Nanobody binding to ThiS

The target is the thiamine biosynthesis protein ThiS from Bacillota.

Target sequence: MKEVNIKLCIPFKSEYTNKNIKFEVESSEEFEKKLIEFFFHNNLKEMIDSKTGFIKNIFAYVCNEKVYHNIKEIKLNNKNDLTIFAYILGG

Starting nanobody, numbered sequentially along the chain: QVQLVESGGGLVQPGGSLRLSCAASRSISSFLAIGWYRQAPGKERESVASHAVGRPPEYADSVKGRFTISRDNAKNTVYLQMNSLKPEDTAVYYCTTFSFTDLEWSWGQGTQVTVSS

In silico complex, binder last:
């Protein structure tokens, strides 16, 4: 089991920035599934691409001073502190 | 905390151009993302342009081909070049950044752009 602690930084949705979000997962694939479930259950469904069922490509993931743009590329350690930020697009 | 100050707004005729500037209190070379948002009266704030590290610049469909985001690291300044302006572009424009040091979004106070005959 790998621990992932998340700071979620979505502009104008500061209520999520202060949440202590923690997942226990065995893989990056399980992490992605849990994040999708979190979005559905926390009034963040607009973060999911309705055509694909995956997270919209509007996020970046900061881990160990490195920036990832695809959640599937993140290589998880046993303990991970992740900052996730969105560049929300209008229109 | 990064402080951001926008300038370059004003009144312009339809079809005109403006360049917005955003001066940062800290080196912008450490920013993971830069962006411009706008808010028109009675509307929600919307993203106009953004440029995150490792990605091409991205634009709202309504401004694609007309607006260009850029930066000058030597001057610690982020820009928004706005061409072919329309009345629908009338709004307060906000500069924003996501800094690696702070791991949070910072916002300026905004600059008014008014497109009217």
């Amino acid at each position: 089991m790998k621990e992932v602690n998340i700071k979620l930084c979505i502009p104008f949705k500061s209520e999520y920035t202060n949440k202590n979000i923690k997942f226990e997962v065995e893989s990056s694939e399980e992490f992605e599934k849990k994040l999708i479930e979190f979005f559905f259950h926390n009034n963040l469904k607009e973060m999911i691409d309705s055509k694909t069922g995956f997270i919209k490509n509007i996020f970046a993931y900061v881990c160990n001073e490195k920036v990832y743009h695809n959640i599937k590329e993140i290589k998880l350690n046993n303990k991970n502190d992740l900052t996730i930020f969105a560049y929300i697009l209008g229109g | 905390q990064v402080q951001l100050v926008e300038s370059g707004g004003g009144l312009v005729q339809p079809g005109g151009s403006l360049r917005l500037s955003c001066a940062a209190s800290r080196s912008i070379s450490s920013f993971l993302a830069i962006g411009w948002y706008r808010q028109a009266p009675g509307k929600e704030r919307e993203s106009v342009a953004s440029h995150a590290v490792g990605r091409p610049p991205e634009y709202a469909d309504s401004v694609k081909g007309r607006f260009t985001i850029s930066r000058d690291n030597a001057k610690n300044t982020v820009y928004l070049q706005m061409n072919s302006l329309k009345p629908e572009d009338t709004a307060v424009y906000y500069c924003t950044t996501f800094s690696f040091t702070d791991l949070e979004w910072s916002w300026g106070q905004g600059t008014q752009v008014t497109v009217s005959s």

All structures and binding outcomes here are predicted from computer models of the complex, not measured.

Step 1. With E58L and F98L, predicted binding is weaker than for the starting nanobody, which remains the current lead. Glu58 in CDR2 only grazes target Leu89, while Phe98 in CDR3 packs against target Cys9 and Phe85. The variant has no reliable pose, so its contacts are unknown, but leucine may cover less of that nonpolar patch than a ring does.

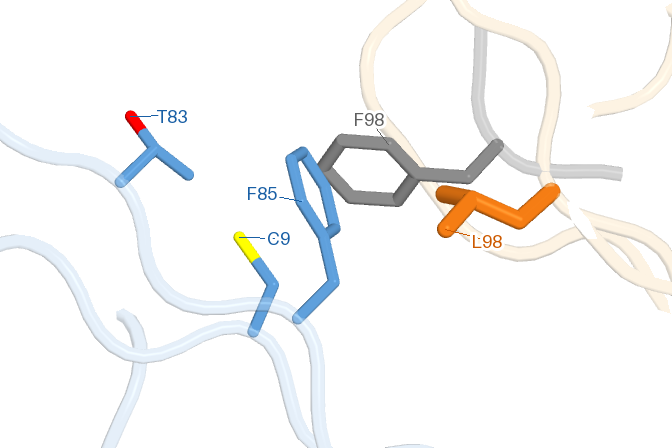
F98L beside target Cys9, Thr83 and Phe85, with the old side chain gray, the new one orange and target residues blue. These views use one predicted model apiece and draw its polar contacts as dashes; only those that persist from model to model count as bonds in the text.

Step 2. Pairing A33F with F98L is predicted to impair binding. Ala33 in CDR1 lies at the edge of target Phe85, so the pair adds a ring near that residue while removing another. The added bulk may not fit, though no dependable pose shows this.

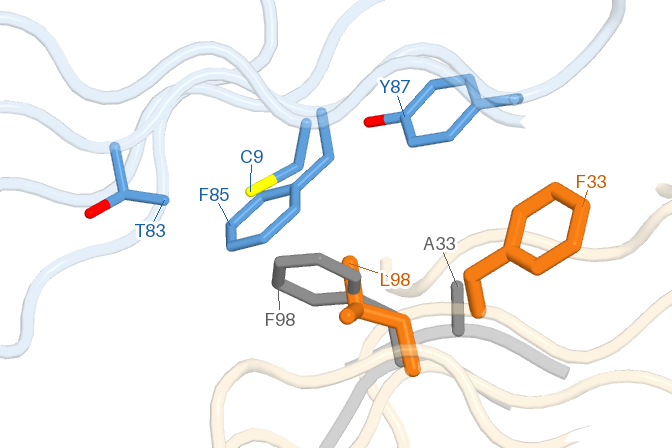
F98L and A33F near target Cys9, Phe85 and Tyr87.

Step 3. Predicted affinity falls with S50W, R55I and E58Y, all in CDR2. In the current lead, Arg55 hydrogen-bonds to target Asn57 and Tyr87 and packs on His69 and Tyr87. Isoleucine cannot form those bonds, and large rings replace Ser50 and Glu58, which only brush the target. Lost bonds or crowding could explain the variant's uncertain placement.

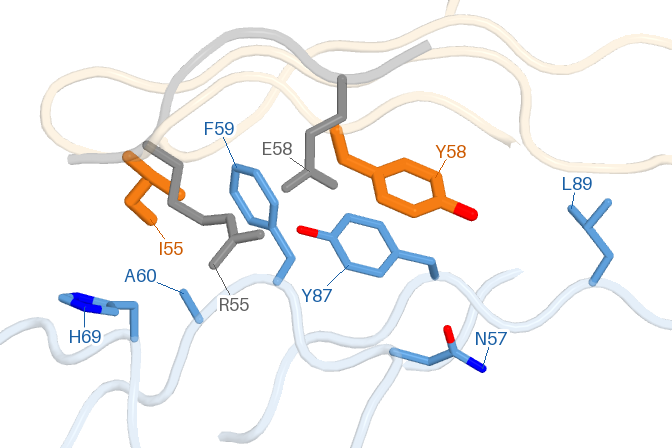
R55I and E58Y with target Asn57, His69, Tyr87 and Leu89.

Step 4. The combination of A33M, R55Y and F100Y scores below the current lead. Phe100 in CDR3 rests against target Glu65, and tyrosine adds only a hydroxyl to it. Enlarging Ala33 and exchanging the flexible, charged Arg55 for a rigid ring are larger chemical changes, but without a trustworthy pose none can be singled out.

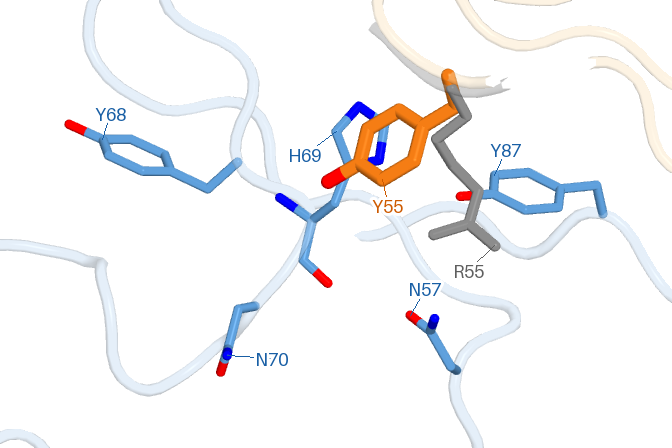
R55Y, laid onto the earlier design's pose, near target Asn57, His69 and Tyr87.

Step 5. R55L and F98L together decrease predicted affinity, and the model finds no settled arrangement. The leucines give up both the hydrogen bonding to target Asn57 and Tyr87 and the ring against target Cys9 and Phe85. F98L recurs in weaker variants, but always with another edit, so its own cost is unknown.

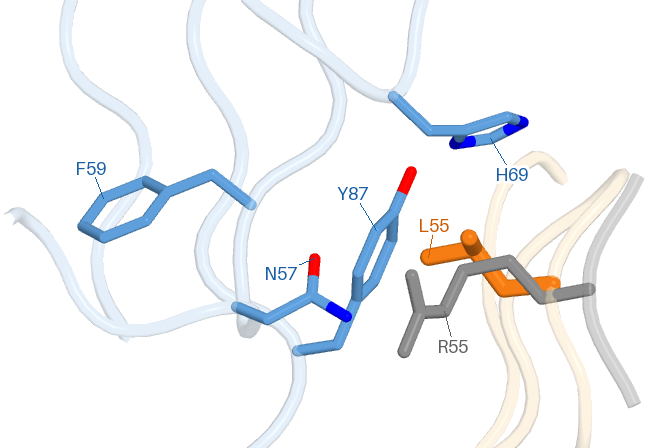
R55L near target Asn57, His69 and Tyr87.

Step 6. For L32A, S50R and A52G, predicted binding is weaker. Leu32 in CDR1 packs on target Val67 and Phe85, and Ala52 in CDR2 on target Tyr87. Trimming both probably removes useful nonpolar surface, while arginine brings a long, charged chain near target Tyr87 and Leu89. The resulting pose is too uncertain to interpret.

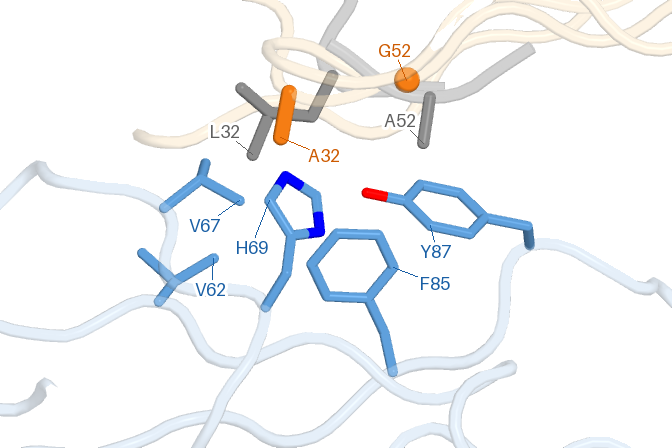
L32A and A52G facing target Val67, Phe85 and Tyr87.

Step 7. L32A, G54E and R55P lower predicted affinity, again without a reliable pose. Besides shortening Leu32, the edits alter the part of CDR2 facing target His69. Glycine permits unusual backbone angles and proline restricts them, so the loop may change shape as well as lose the bonds made by Arg55.

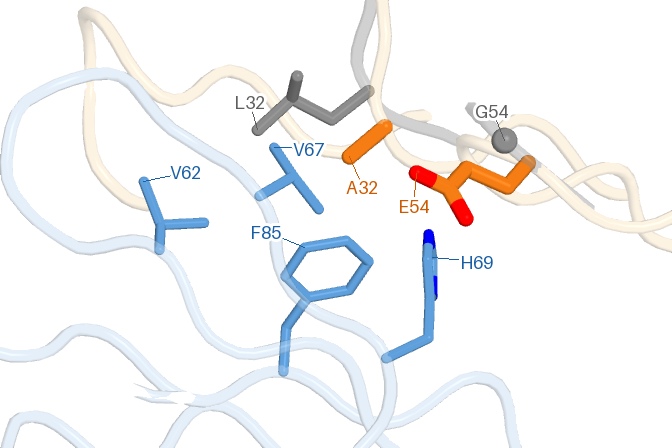
L32A and G54E, overlaid on the earlier design's pose, with target Val67, His69 and Phe85.

Step 8. With F98I and L103D, predicted affinity is about unchanged, and the current lead stays. Leu103 in CDR3 packs on target Val62 and makes a backbone hydrogen bond to target Lys7, whereas aspartate forms a salt bridge with that lysine. Ile98 keeps the contact with target Phe85 but loses Cys9. Elsewhere, binder Leu32 and Ala33 gain target Phe59 and Ser50 gains Tyr87, while contacts with target Val67 and His69, and the packing of Arg55 on Tyr87, are reduced or lost. The gains and losses appear to cancel.

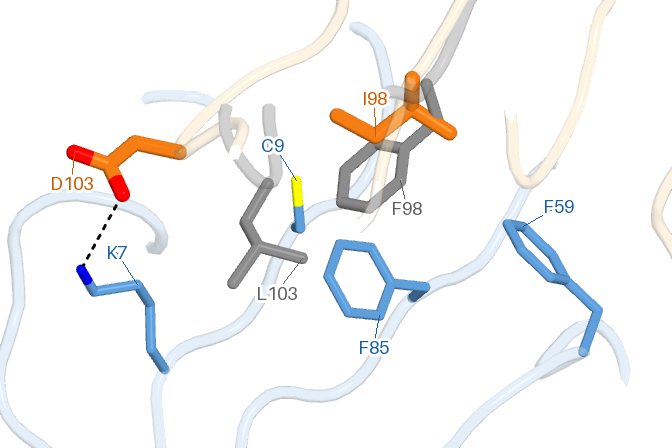
L103D and F98I near target Lys7, Cys9 and Phe85, with the old binder laid onto the new pose.

Step 9. R55S, F100M and L103I are predicted to impair binding. Serine is probably too short to reach the partners of Arg55. The other edits stay nonpolar but change shape beside target Glu65 and Val62. No convincing pose emerges to separate these effects.

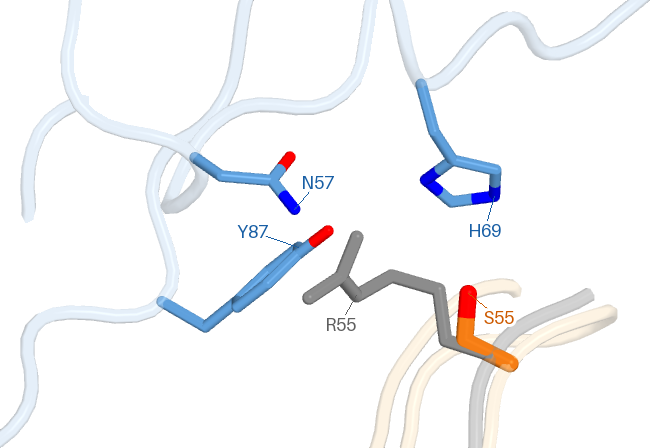
R55S, placed on the earlier design's pose, beside target Asn57, His69 and Tyr87.

Step 10. A variant carrying A33P, R55K and L103F scores below the current lead and cannot be placed with confidence. Lysine keeps the charge of Arg55 but lacks its flat, multiply bonding guanidinium group. Proline may also distort CDR1, and phenylalanine may crowd target Val62.

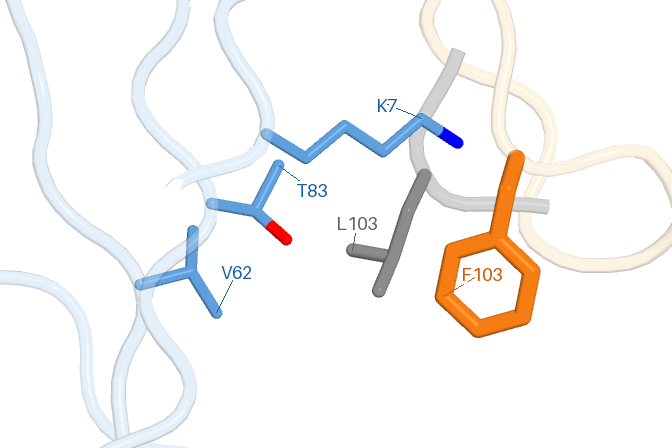
L103F, laid onto the earlier design's pose, near target Lys7, Val62 and Thr83.

Step 11. With I28V, E58H and W105F, predicted binding is much stronger, and this variant becomes the current lead. Trp105 in CDR3 packs on target Cys9, Pro11 and Tyr87 and hydrogen-bonds to the Cys9 backbone. Phenylalanine gives up that bond and Tyr87, keeps Cys9 and Pro11, and adds Phe85. His58 packs on target Ile88, where glutamate only grazed Leu89. Position 28 in CDR1 makes no steady contact either way. Binder Phe98 also gains target Thr83, while Arg55 stops packing on Tyr87. Better nonpolar fit is a plausible cause, although no edit is isolated.

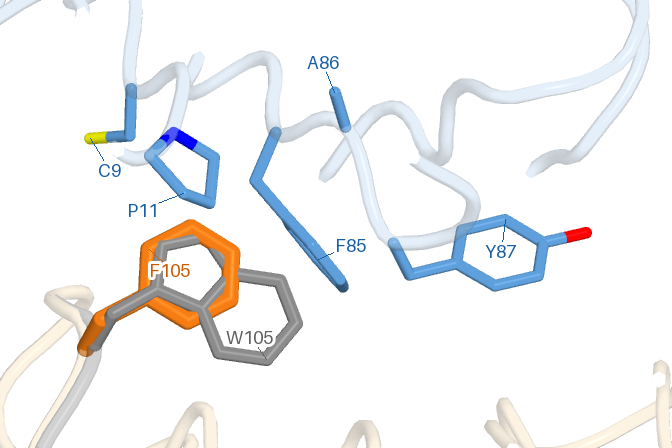
W105F among target Cys9, Pro11, Phe85 and Tyr87.

Step 12. Predicted affinity falls sharply with L32D, F100V and L103G. In the current lead, Leu32 packs on target Val62, Val67 and Phe85, a nonpolar setting that should suit a carboxylate poorly. The other edits shrink the side chains against target Glu65 and Val62, and glycine may loosen CDR3. No dependable pose remains.

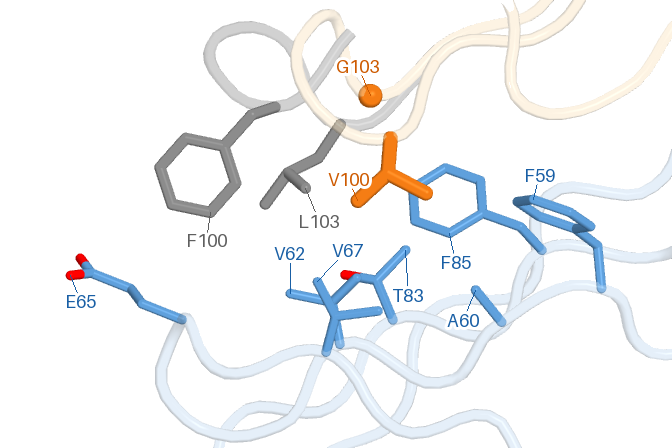
L103G and F100V with target Val62, Glu65 and Thr83.

Step 13. L32M and F100W score far below the current lead. Met32 retains all the partners of leucine, and Trp100 adds target Val67 to the existing Glu65 contact. Binder Arg55 also regains its packing on target Tyr87. However, binder Ser50 loses a hydrogen bond to the Tyr87 backbone, Ala33 loses target Phe85, and Phe98 loses target Thr83. The new side chains may shift the nanobody, so that added local contact costs fit elsewhere.

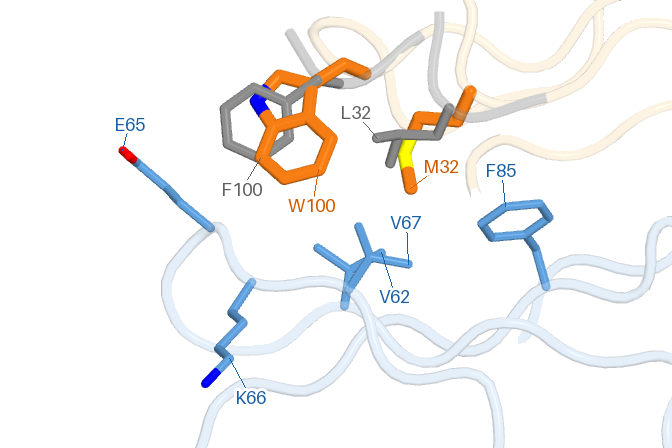
L32M and F100W against target Val62, Glu65, Val67 and Phe85.

Step 14. R55Y, F98I and F105Y greatly decrease predicted affinity. Tyr105 adds a hydroxyl to the ring that sits among target Cys9, Pro11 and Phe85, where it might lack a partner. F98I appeared without net loss in step 8, which hints at the tyrosines, but the background differs and this pose is unreliable.

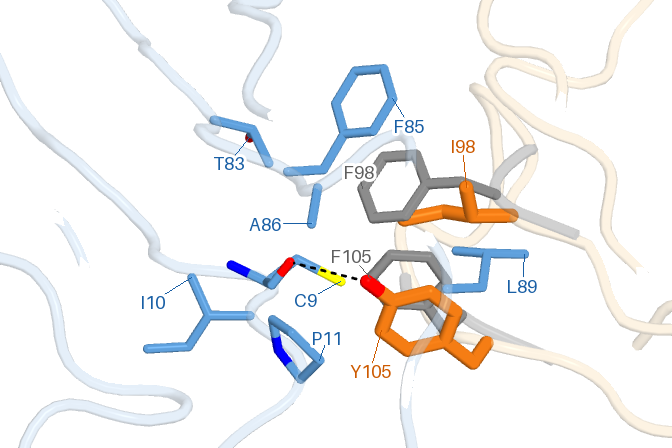
F105Y and F98I near target Cys9, Pro11, Thr83 and Phe85.

Step 15. Predicted binding is far weaker with R55K and F105V, and the complex is poorly defined. Valine is probably too small to span target Cys9, Pro11 and Phe85. Lysine may also fail to reproduce the hydrogen bonds from Arg55 to target Asn57 and Tyr87.

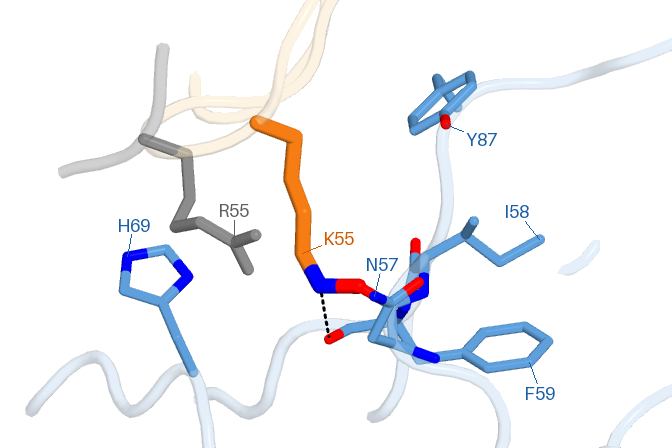
R55K beside target Asn57, His69 and Tyr87.

Step 16. With I34V, F100R and E104S, predicted affinity rises, and all three carry forward in the current lead. Where Phe100 packed against target Glu65, arginine hydrogen-bonds to its backbone. A polar side chain may suit this acidic spot better, though no salt bridge is seen. Ser104 in CDR3 drops the marginal contact of glutamate with target Lys7, and position 34 in CDR1 stays clear of the target. Either could contribute indirectly.

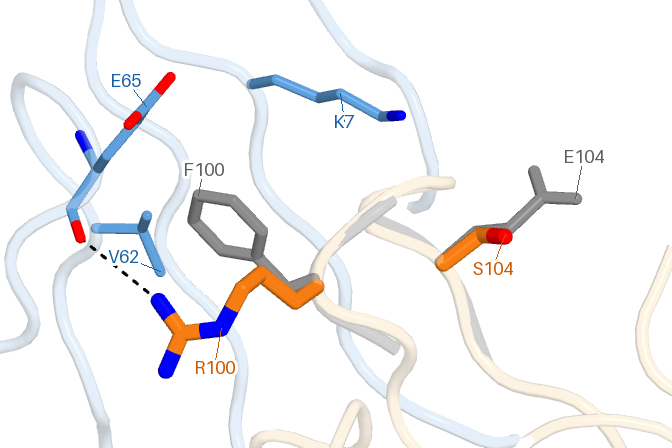
F100R and E104S with target Lys7, Val62 and Glu65.

Step 17. S50K and L103F are predicted to impair binding severely. Ser50 hydrogen-bonds to the backbone of target Tyr87, while Leu103 now packs on target Thr83 and bonds through its backbone to Lys7. Both replacements are larger and may not fit these close approaches, although no firm pose confirms it.

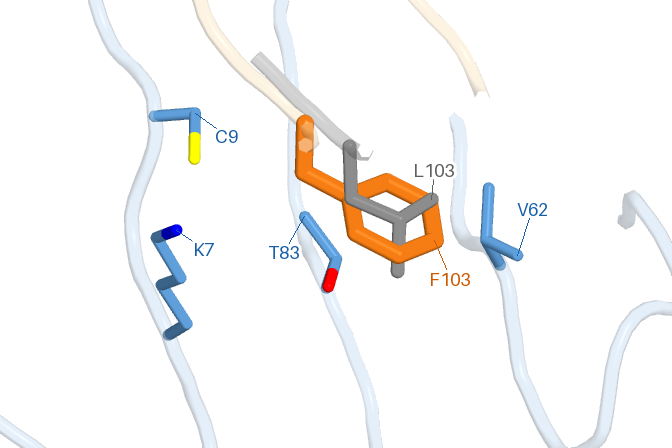
L103F near target Lys7, Val62 and Thr83.

Step 18. A52L and R100K increase predicted affinity, and the variant becomes the current lead. Alanine touches only target Tyr87, whereas leucine reaches Ala60 and Phe85 too. Lys100 has no steady contact, so the bond to target Glu65 disappears, as does a backbone bond from binder Val53 to target His69. The added nonpolar packing probably outweighs these losses, though the edits are not tested apart. Evidently the Glu65 bond is dispensable.

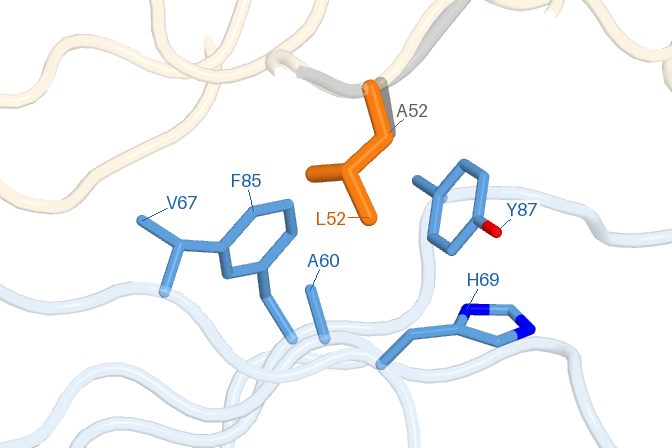
A52L among target Ala60, Phe85 and Tyr87.

The best design overall is that of step 18, carrying I28V, I34V, A52L, E58H, F100K, E104S and W105F. Its modelled interface is confident, and its predicted binding is far stronger than at the start.

Final sequence: QVQLVESGGGLVQPGGSLRLSCAASRSVSSFLAVGWYRQAPGKERESVASHLVGRPPHYADSVKGRFTISRDNAKNTVYLQMNSLKPEDTAVYYCTTFSKTDLSFSWGQGTQVTVSS

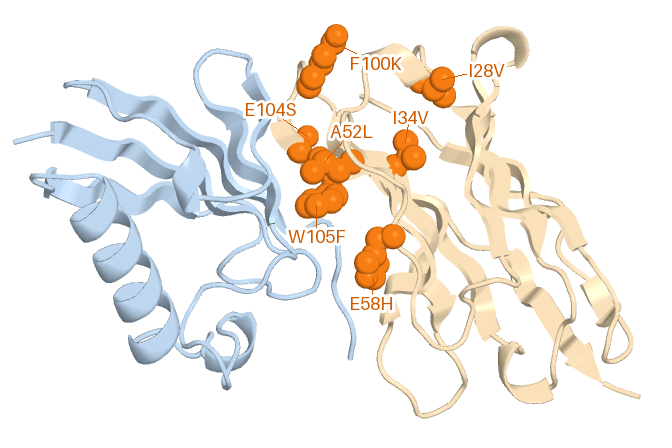
The final complex, with the target pale blue, the binder pale orange and side chains that differ from the start as orange spheres.

The predictions favor a binder that covers the nonpolar surface around target Phe85 with well-fitted side chains. Binder Leu32, Ala33, Leu52, Phe98 and Phe105 all meet that residue, with Leu52 extending to target Ala60 and Tyr87 and the two rings to Cys9. Framework Tyr37, Arg45 and Trp107, never varied here, pack on target Phe12, while Tyr37 and Ser47 hydrogen-bond to the Leu89 backbone.

Around this core, the models prefer a small serine at binder position 50 for the target Tyr87 backbone, histidine at 58 against target Ile88, and leucine at 103 against target Val62 and Thr83. Position 100 accepts a flexible, basic residue and needs no steady contact. Arg55 is worth keeping, since every variant replacing it scores lower, although it ends up only packing on target His69.

The predictions argue against bulk at binder positions 33 and 50, a small or charged residue at 32, phenylalanine at 103, and valine or tyrosine at 105. Because every edit comes with others, these preferences are inferences from combinations.